# A nanobody interface on arsenate reductase

The surface that the nanobody covers on arsenate reductase (glutaredoxin) from Bacteroidota comprises a glutamate-rich helix, the loop leading into it, and the partly hydrophobic edge of the neighbouring strands. All structures and effects described here come from computational prediction, and real binding may differ.

Target sequence: MMIQILHNNRCSKSRCALQYLENEHIAHQVIPYLENPLNKEELRELINKLGITPEALVRKNEAVYKEHYQDKTFSDEEWISILTENPILIERPIVIKGNKAVIGRPLETVVELLKA

Starting nanobody: QVQLVESGGGSVQAGGSLRLSCAASGNVSSIIAVGWFRQAPGKEREGVAALRIDLGFTYYADSVKGRFTVSLDNAKNTVYLQMNSLKPEDTALYYCAAVGVLRPGNRLDPSQYDYWGQGTQVTVSA

Co-folded model of the target and the binder:
């Protein structure tokens, strides 16, 4: 079973999770989601594997969030549209194992996923 | 670049099965998504099934869900379309397609794909 990691090389937590996979010799596929973004169907599937709300995936410290979305209320489908159109808003890293996924913050979430 | 060659088409009676193959050659490591498309006479080309390789996600047209399965054999660089419970309306020229850089939108949209095979005919008789 292949492990996937949604990765941003400019993010220290993302690099930490990737390094863990490499050090443990765990076969994995890197998903450069900023260059090859998820569409709505793919994002819905990811959120289902994460078991969270779409809003919980949103990075609220990003400029695009503060300019356009701060202090507003959106439905789950609206958040999915927003995240699809603004991939930088998607929290990273995300590690996927089969039908489950975790946000790798802290790294221990990744360790627990891979033991299951 | 990438060359795609379909095979496995033919004639079958309704209710039958066929497995299409799409052999990829050239710079195959650059491919991130593959899809199967079909075009019946007098109709527009439509998406049938697709696979986003890095995520392992599959996509199916509503008309084929539960009957068709797309899969990939990495060792052979070959994409398969298993077609079960075939119907006369499945009669078409079937194309394999691939792409190395994803665009926003539906993975069953032909505009998502850069590389195309020449097609293999599937004919389903009543």
């Amino acid at each position: 079973m292949m492990i996937q990691i949604l990765h941003n090389n400019r993010c220290s937590k993302s690099r930490c999770a990737l390094q863990y996979l490499e050090n443990e010799h765990i076969a994995h596929q890197v998903i450069p989601y900023l260059e090859n973004p998820l569409n709505k169907e793919e994002l819905r599937e990811l959120i289902n594997k994460l078991g969270i709300t779409p809003e919980a995936l949103v990075r609220k410290n990003e400029a695009v969030y503060k300019e356009h979305y701060q202090d507003k209320t959106f439905s789950d489908e609206e958040w999915i549209s927003i995240l699809t159109e603004n991939p930088i808003l998607i929290e990273r890293p995300i590690v996927i194992k089969g039908n489950k996924a975790v946000i790798g913050r802290p790294l221990e979430t990744v360790v627990e996923l891979l033991k299951a | 670049q990438v060359q795609l060659v379909e095979s496995g088409g033919g004639s079958v009676q309704a209710g039958g099965s066929l497995r299409l193959s799409c052999a990829a050659s050239g710079n195959v490591s650059s491919i991130i998504a593959v899809g199967w498309f079909r075009q019946a006479p007098g109709k527009e080309r439509e998406g049938v099934a697709a696979l986003r390789i890095d995520l392992g996600f599959t996509y199916y047209a509503d008309s084929v869900k539960g009957r068709f399965t797309v899969s990939l054999d990495n060792a052979k660089n070959t994409v398969y379309l298993q077609m079960n419970s075939l119907k006369p309306e499945d009669t078409a020229l079937y194309y394999c397609a691939a792409v190395g850089v994803l665009r926003p939108g539906n993975r069953l949209d032909p505009s998502q794909y850069d590389y195309w095979g020449q097609g293999t005919q599937v004919t389903v008789s009543a």

Residues are numbered sequentially along each chain, without an antibody numbering scheme. In the starting model, the binder's CDR2 loop supplies most of the interface: D54 and L55 lie against the target's strands, while R52, F57 and Y59 gather around target E42 on the helix. From CDR3, G105 and R107 reach target N39 and E42, respectively, and from CDR1, I32 rests on target N36. Each round makes substitutions in the best design so far, called the reference.

## CDR2 and the acidic helix

In round 1, editing the binder by F57S/Y59R is predicted to make it bind much less strongly. In the reference, F57 lies across target E42, E45 and K49, and Y59 hydrogen-bonds to E42. The variant has no reliable pose, so its contacts cannot be read. Serine is probably too small to cover the helix as the ring does, although the paired change leaves either substitution open to blame.

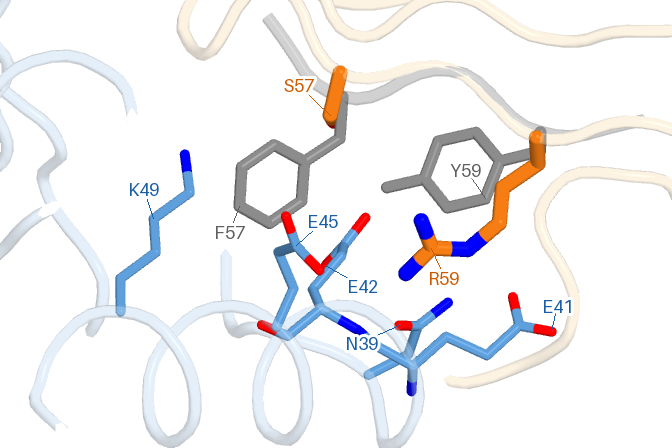
F57S/Y59R is laid onto the earlier pose near target E41, E42, E45 and K49, with old side chains gray, new ones orange and target residues blue. Here and below, any dashes link polar atoms that lie close in one sampled model; some don't hold up in repeat predictions, and the text doesn't count them.

Round 2 swaps in F57D/R107I, and the expected result is a far weaker binder, again without a dependable pose. Aspartate would bring a negative charge close to target E42 and E45, while isoleucine cannot keep the salt bridge from R107 to E42. Either could be costly on an acidic surface.

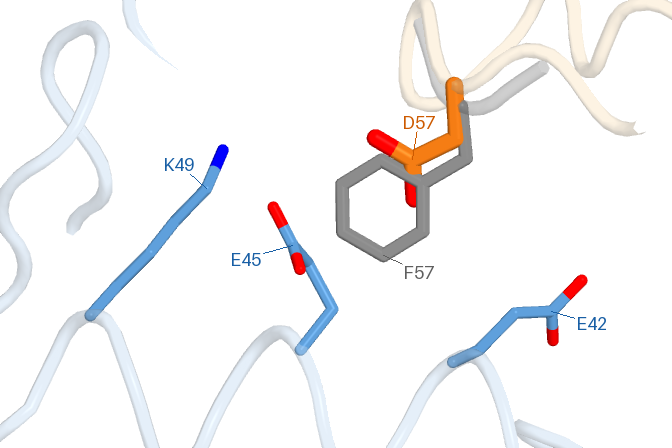
F57D is superimposed on the earlier pose beside target E42, E45 and K49.

Following L55E/Y59T in round 3, the modelled complex is much less stable, and the binder cannot be placed with confidence. L55 ordinarily sits against target I31 and E42, where glutamate would meet both a hydrophobic side chain and a like charge. Threonine at 59 is probably too short to reach E42 as tyrosine does. The two effects cannot be separated.

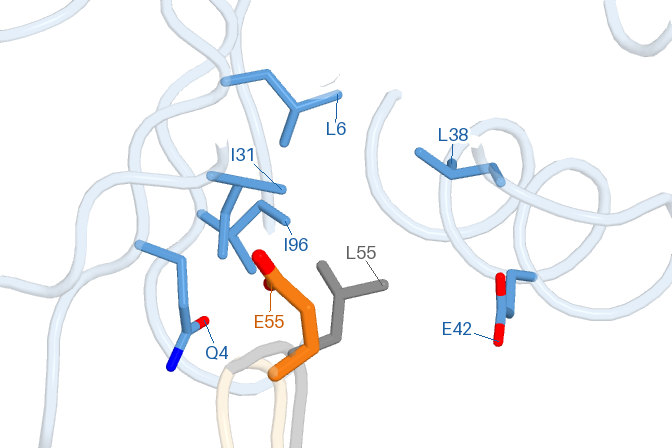
L55E is laid onto the earlier pose among target L6, I31, L38 and E42.

## Along the target's loop and strands

When V101T is introduced into CDR3 in round 4, predicted binding is essentially unchanged. Valine only grazes target N36, and the similarly shaped threonine does the same. The binder's I32 loses its packing on N36 with no evident penalty, suggesting some tolerance at this edge. The starting design remains the reference.

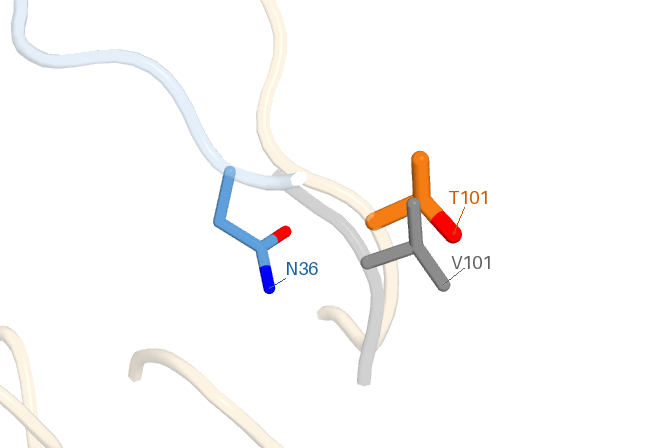
V101T is shown beside target N36.

In round 5, there is reason to expect that D54Q makes binding much weaker. D54 fits against target Q29 and I31, whereas the glutamine variant finds no settled position. The longer side chain may not fit, or the aspartate may help to shape the CDR2 turn, as aspartates often do.

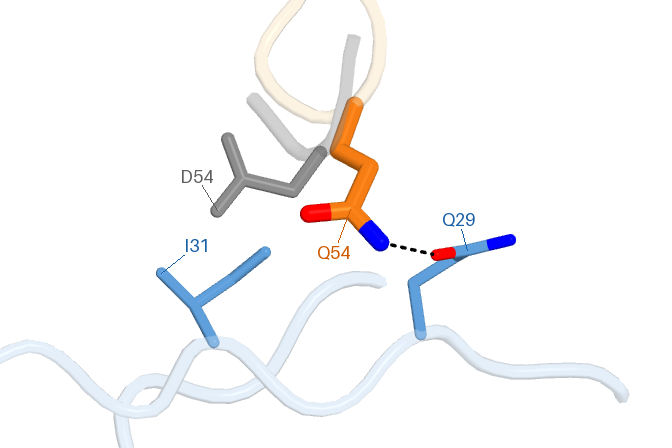
D54Q is shown with target Q29 and I31.

Given R52T in round 6, computed binding drops sharply and no credible pose remains. R52 hydrogen-bonds to the backbone of target N36 and P37, and both lies against E42 and forms a salt bridge with it. Threonine has neither the reach nor the charge to do this. As the only substitution, it points to R52 as an anchor spanning the target's loop and helix.

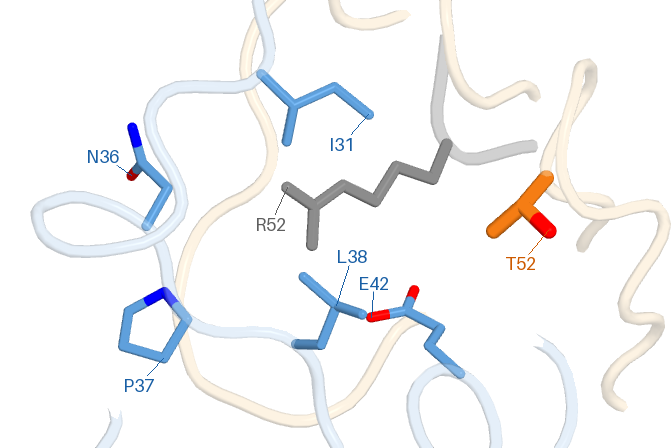
R52T is shown near target N36, P37 and E42.

## The binder residues surrounding target E42

If the binder is edited by Y59F, as in round 7, it is predicted to bind more strongly. Removing the hydroxyl sacrifices the hydrogen bond to target E42, but the ring now rests on both E41 and E42. That bond is evidently dispensable in the model, perhaps because an exposed glutamate is equally well served by water. The Y59F design becomes the reference.

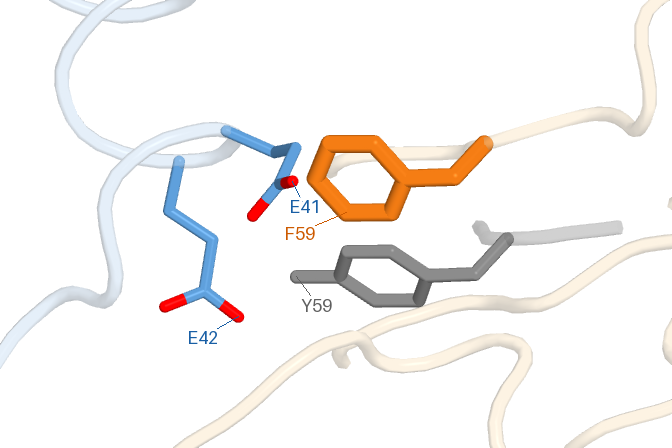
Y59F is shown against target E41 and E42.

With L55P/N106V swapped in for round 8, the binder is expected to end up far weaker, and its placement is uncertain. L55 contacts target I31 in the reference, while N106 only brushes N39 and E41. Proline would shorten the hydrophobic contact and constrain the CDR2 backbone, making it the likelier cause, though valine may contribute.

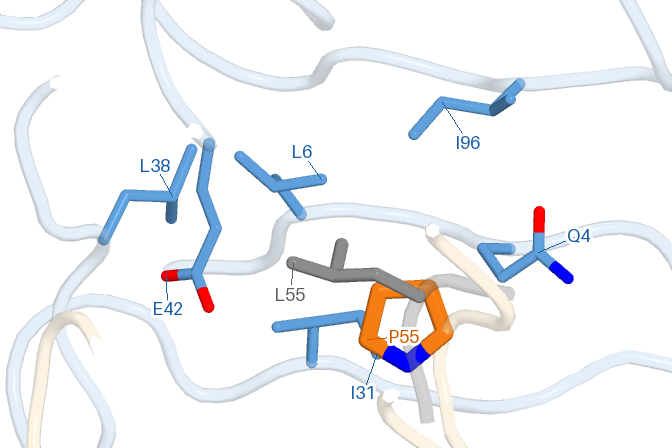
L55P is superimposed on the earlier pose near target L6, I31, L38 and I96.

Following F57D alone in round 9, the computed complex is much less stable and has no trustworthy pose. This isolates one of the substitutions from round 2. The phenyl ring can cover the aliphatic stems of target E42, E45 and K49, whereas aspartate offers little surface and probably repels the glutamates. The nearby lysine apparently does not compensate.

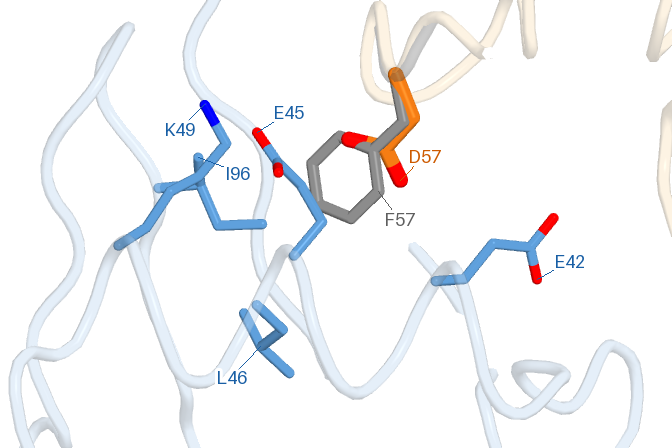
F57D is laid onto the earlier pose facing target E42, E45, L46 and K49.

When G105Q/R107L enters the reference in round 10, predicted binding is greatly weakened. Here the contacts can be compared. The backbone hydrogen bond from G105 to target N39 disappears, as does the salt bridge from R107 to E42, and both new side chains only skim the target. In CDR2, L55 gains contact with target L38 while D54 loses Q29. The two lost polar links plausibly explain the decline, in unknown shares.

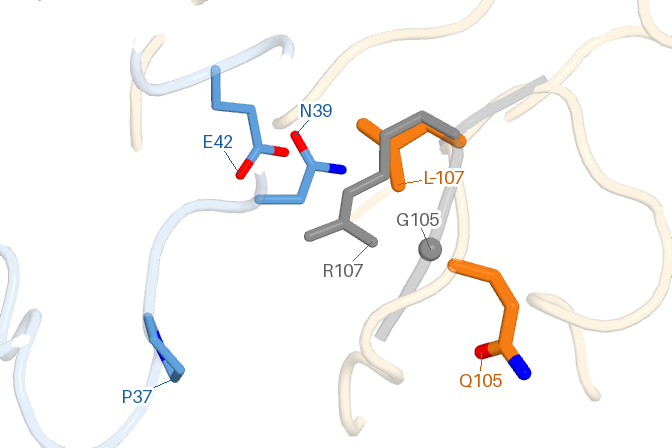
G105Q/R107L is shown near target P37, N39 and E42.

## The CDR2 turn and CDR3

In round 11, D54G/G105Q can be expected to make binding far weaker, and it yields no reliable pose. Glycine at 54 removes the side chain that meets target Q29 and I31. Glutamine at 105 may disfavour the backbone shape with which glycine reaches target N39.

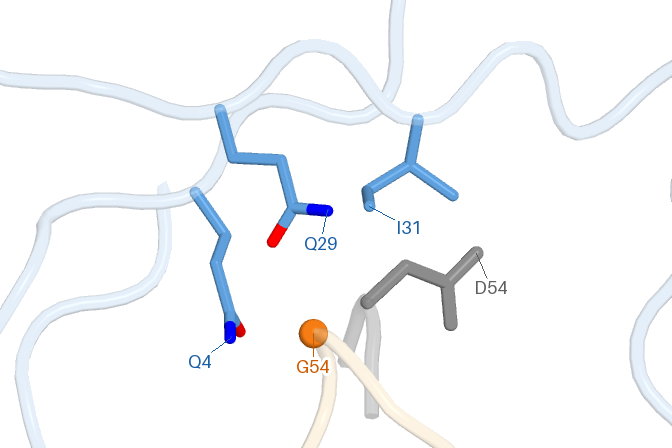
D54G is shown beside target Q4, Q29 and I31.

Given D54G/G105L in round 12, modelled binding also falls steeply, with the pose unresolved. A hydrophobic side chain at 105 thus does no more to rescue the design than a polar one. Because both rounds share D54G, however, neither establishes the cost of replacing G105 alone.

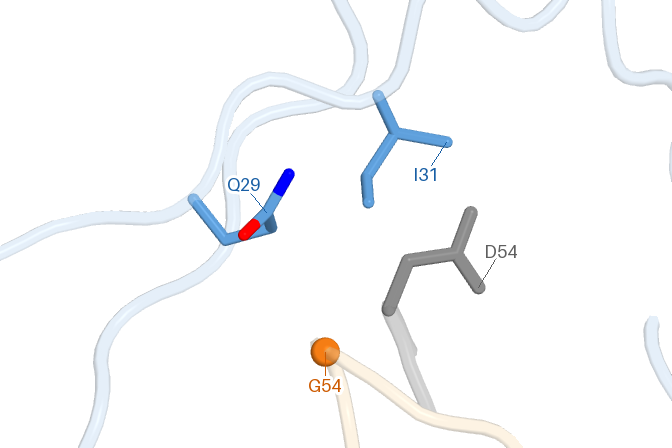
D54G is superimposed on the earlier pose next to target Q29 and I31.

Edited by G100L/N106S in round 13, the binder is predicted to bind more strongly. Position 100 has no persistent contact with the target before or after, and serine at 106 grazes target N39 and E41 just as asparagine does. The contacts do not explain the gain, although an effect on the conformation of CDR3 is possible. Both substitutions pass into the new reference.

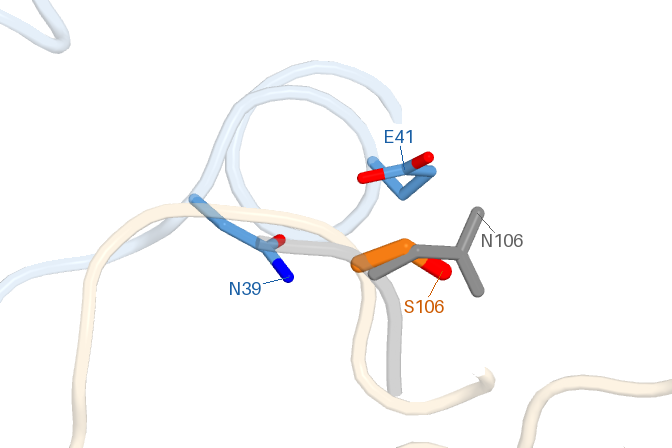
N106S is shown near target N39 and E41.

## Around target E41

Round 14 swaps in F59H/S106R, and the model gives a stronger binder. Where phenylalanine only lies against target E41 and E42, histidine hydrogen-bonds to both and stays close against E42. Arginine at 106 turns a glancing contact into a salt bridge with E41. The binder's R107 gains packing on E42, while R52 and L55 lose theirs. Supplying the glutamates with donors and positive charge probably accounts for the improvement, and the pair is carried forward together.

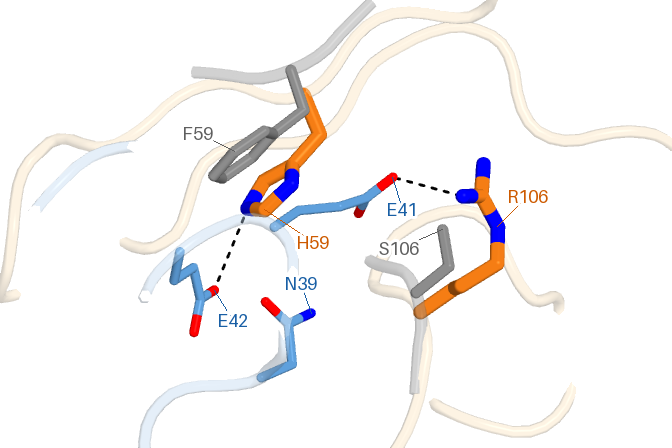
F59H/S106R is shown with target N39, E41 and E42.

Following I32T/H59Y in round 15, the predicted complex is less stable. Threonine at 32 scarcely reaches target N36, on which isoleucine rests. Tyrosine at 59 lies against both glutamates and hydrogen-bonds to E42, but lacks histidine's bond to E41. Packing on E42 also passes from the binder's R107 to L55. Since round 4 tolerates loss of the I32 contact, the missing bond to E41 is the more tempting explanation, but it is not isolated. The reference stands.

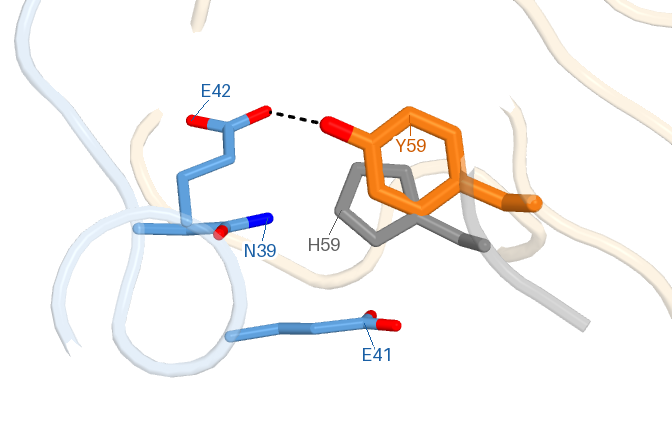
H59Y is shown beside target N39, E41 and E42.

When H59R/L102S is introduced in round 16, computed binding improves. Arginine at 59 exchanges histidine's hydrogen bonds for a salt bridge with target E41 and lies along that side chain. In CDR3, L102 merely rests on target N36, whereas serine contacts N36 and P37 and hydrogen-bonds to the P37 backbone. Elsewhere in the binder, R52 regains packing on E42 and R106 settles against E41, while R107 eases away from N39 and E42 but keeps its salt bridge.

Either substitution could supply the gain, and both join the reference. The accommodation of R59 here also suggests that F57S is the main liability in round 1, although the backgrounds differ.

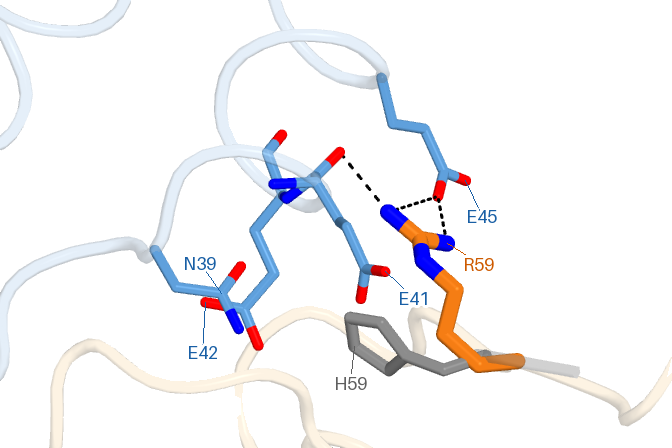
H59R is shown with target N39, E41, E42 and E45.

## The target's loop and the strand edge

In round 17, there is reason to expect that S102Y/G105Y makes binding much weaker. The variant cannot be confidently positioned. Both original residues are small and hydrogen-bond to the target's loop, S102 at P37 and G105 at N39, so two aromatic rings probably crowd this close approach.

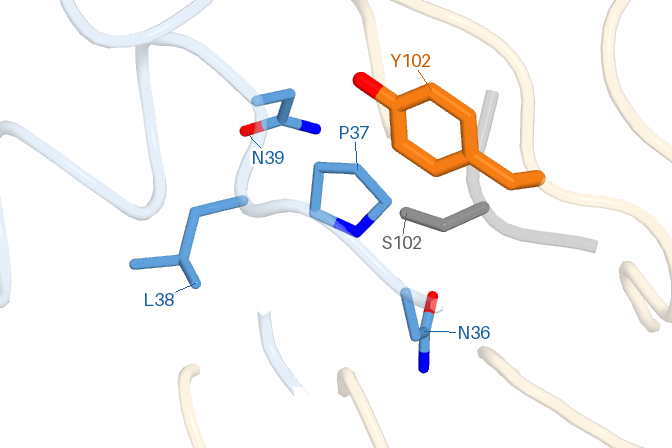
S102Y is shown near target N36, P37, L38 and N39.

Given D54N/P104Q in round 18, predicted binding drops. Asparagine at 54 hydrogen-bonds to target Q29 but gives up aspartate's snug fit against Q29 and I31. Proline at 104 only brushes target N39, and glutamine ranges loosely over P37 to K40 and T84 without a firm hold. The binder's F57 gains contact with target I96, yet the new contacts do not compensate. Poorer packing at 54 or a more flexible CDR3 could be responsible, and neither substitution is kept.

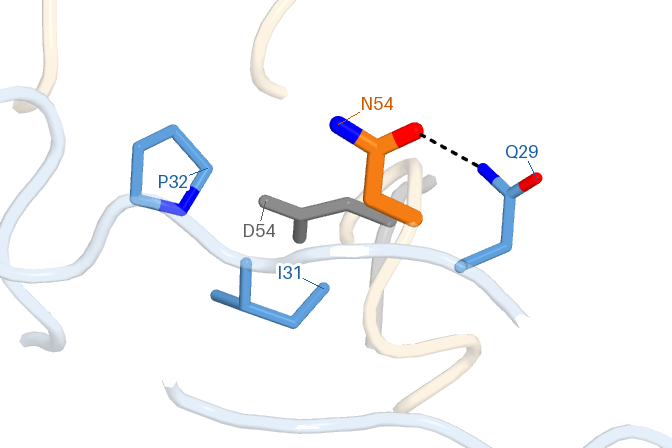
D54N is shown with target Q29, I31 and P32.

## What the target asks of a binder

The best design overall is that of round 16, which differs from the start by Y59R/G100L/L102S/N106R. It has a confidently modelled interface and is predicted to bind far more strongly than the starting nanobody.

Final sequence: QVQLVESGGGSVQAGGSLRLSCAASGNVSSIIAVGWFRQAPGKEREGVAALRIDLGFTRYADSVKGRFTVSLDNAKNTVYLQMNSLKPEDTALYYCAAVLVSRPGRRLDPSQYDYWGQGTQVTVSA

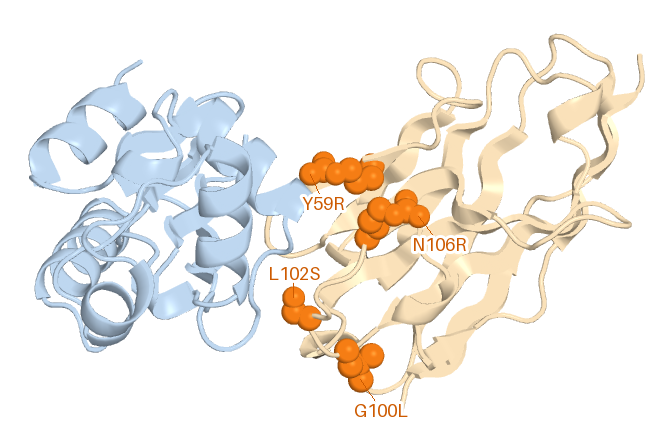
The whole final complex is shown with the target pale blue, the binder pale orange and the side chains that differ from the start as orange spheres.

The predictions favour a binder that meets the acidic helix with positive charge. R52 forms a salt bridge with target E42 while holding the loop backbone, R107 also pairs with E42, and arginines at 59 and 106 attend to E41. Position 59 accepts several side chains, and the more successful designs engage E41 from it. Beside these charges, the models favour nonpolar cover, with an aromatic ring at 57 across the helix and leucine at 55 against target I31 and L38.

At the strand edge, aspartate at 54 fares better than any replacement tried. Against the target's loop, the favoured design keeps small residues, serine at 102 and glycine at 105, and retains I32 and P104, though the evidence for these comes largely from paired substitutions. L100 accompanies a gain without steadily touching the target.

The clearest predicted liabilities, each seen in isolation, are replacing R52 with a short neutral residue, placing an acid at 57 and lengthening D54 to glutamine. The paired rounds further caution against charge or proline at 55, removal of the charge at 107, and bulky side chains where CDR3 meets the target's loop.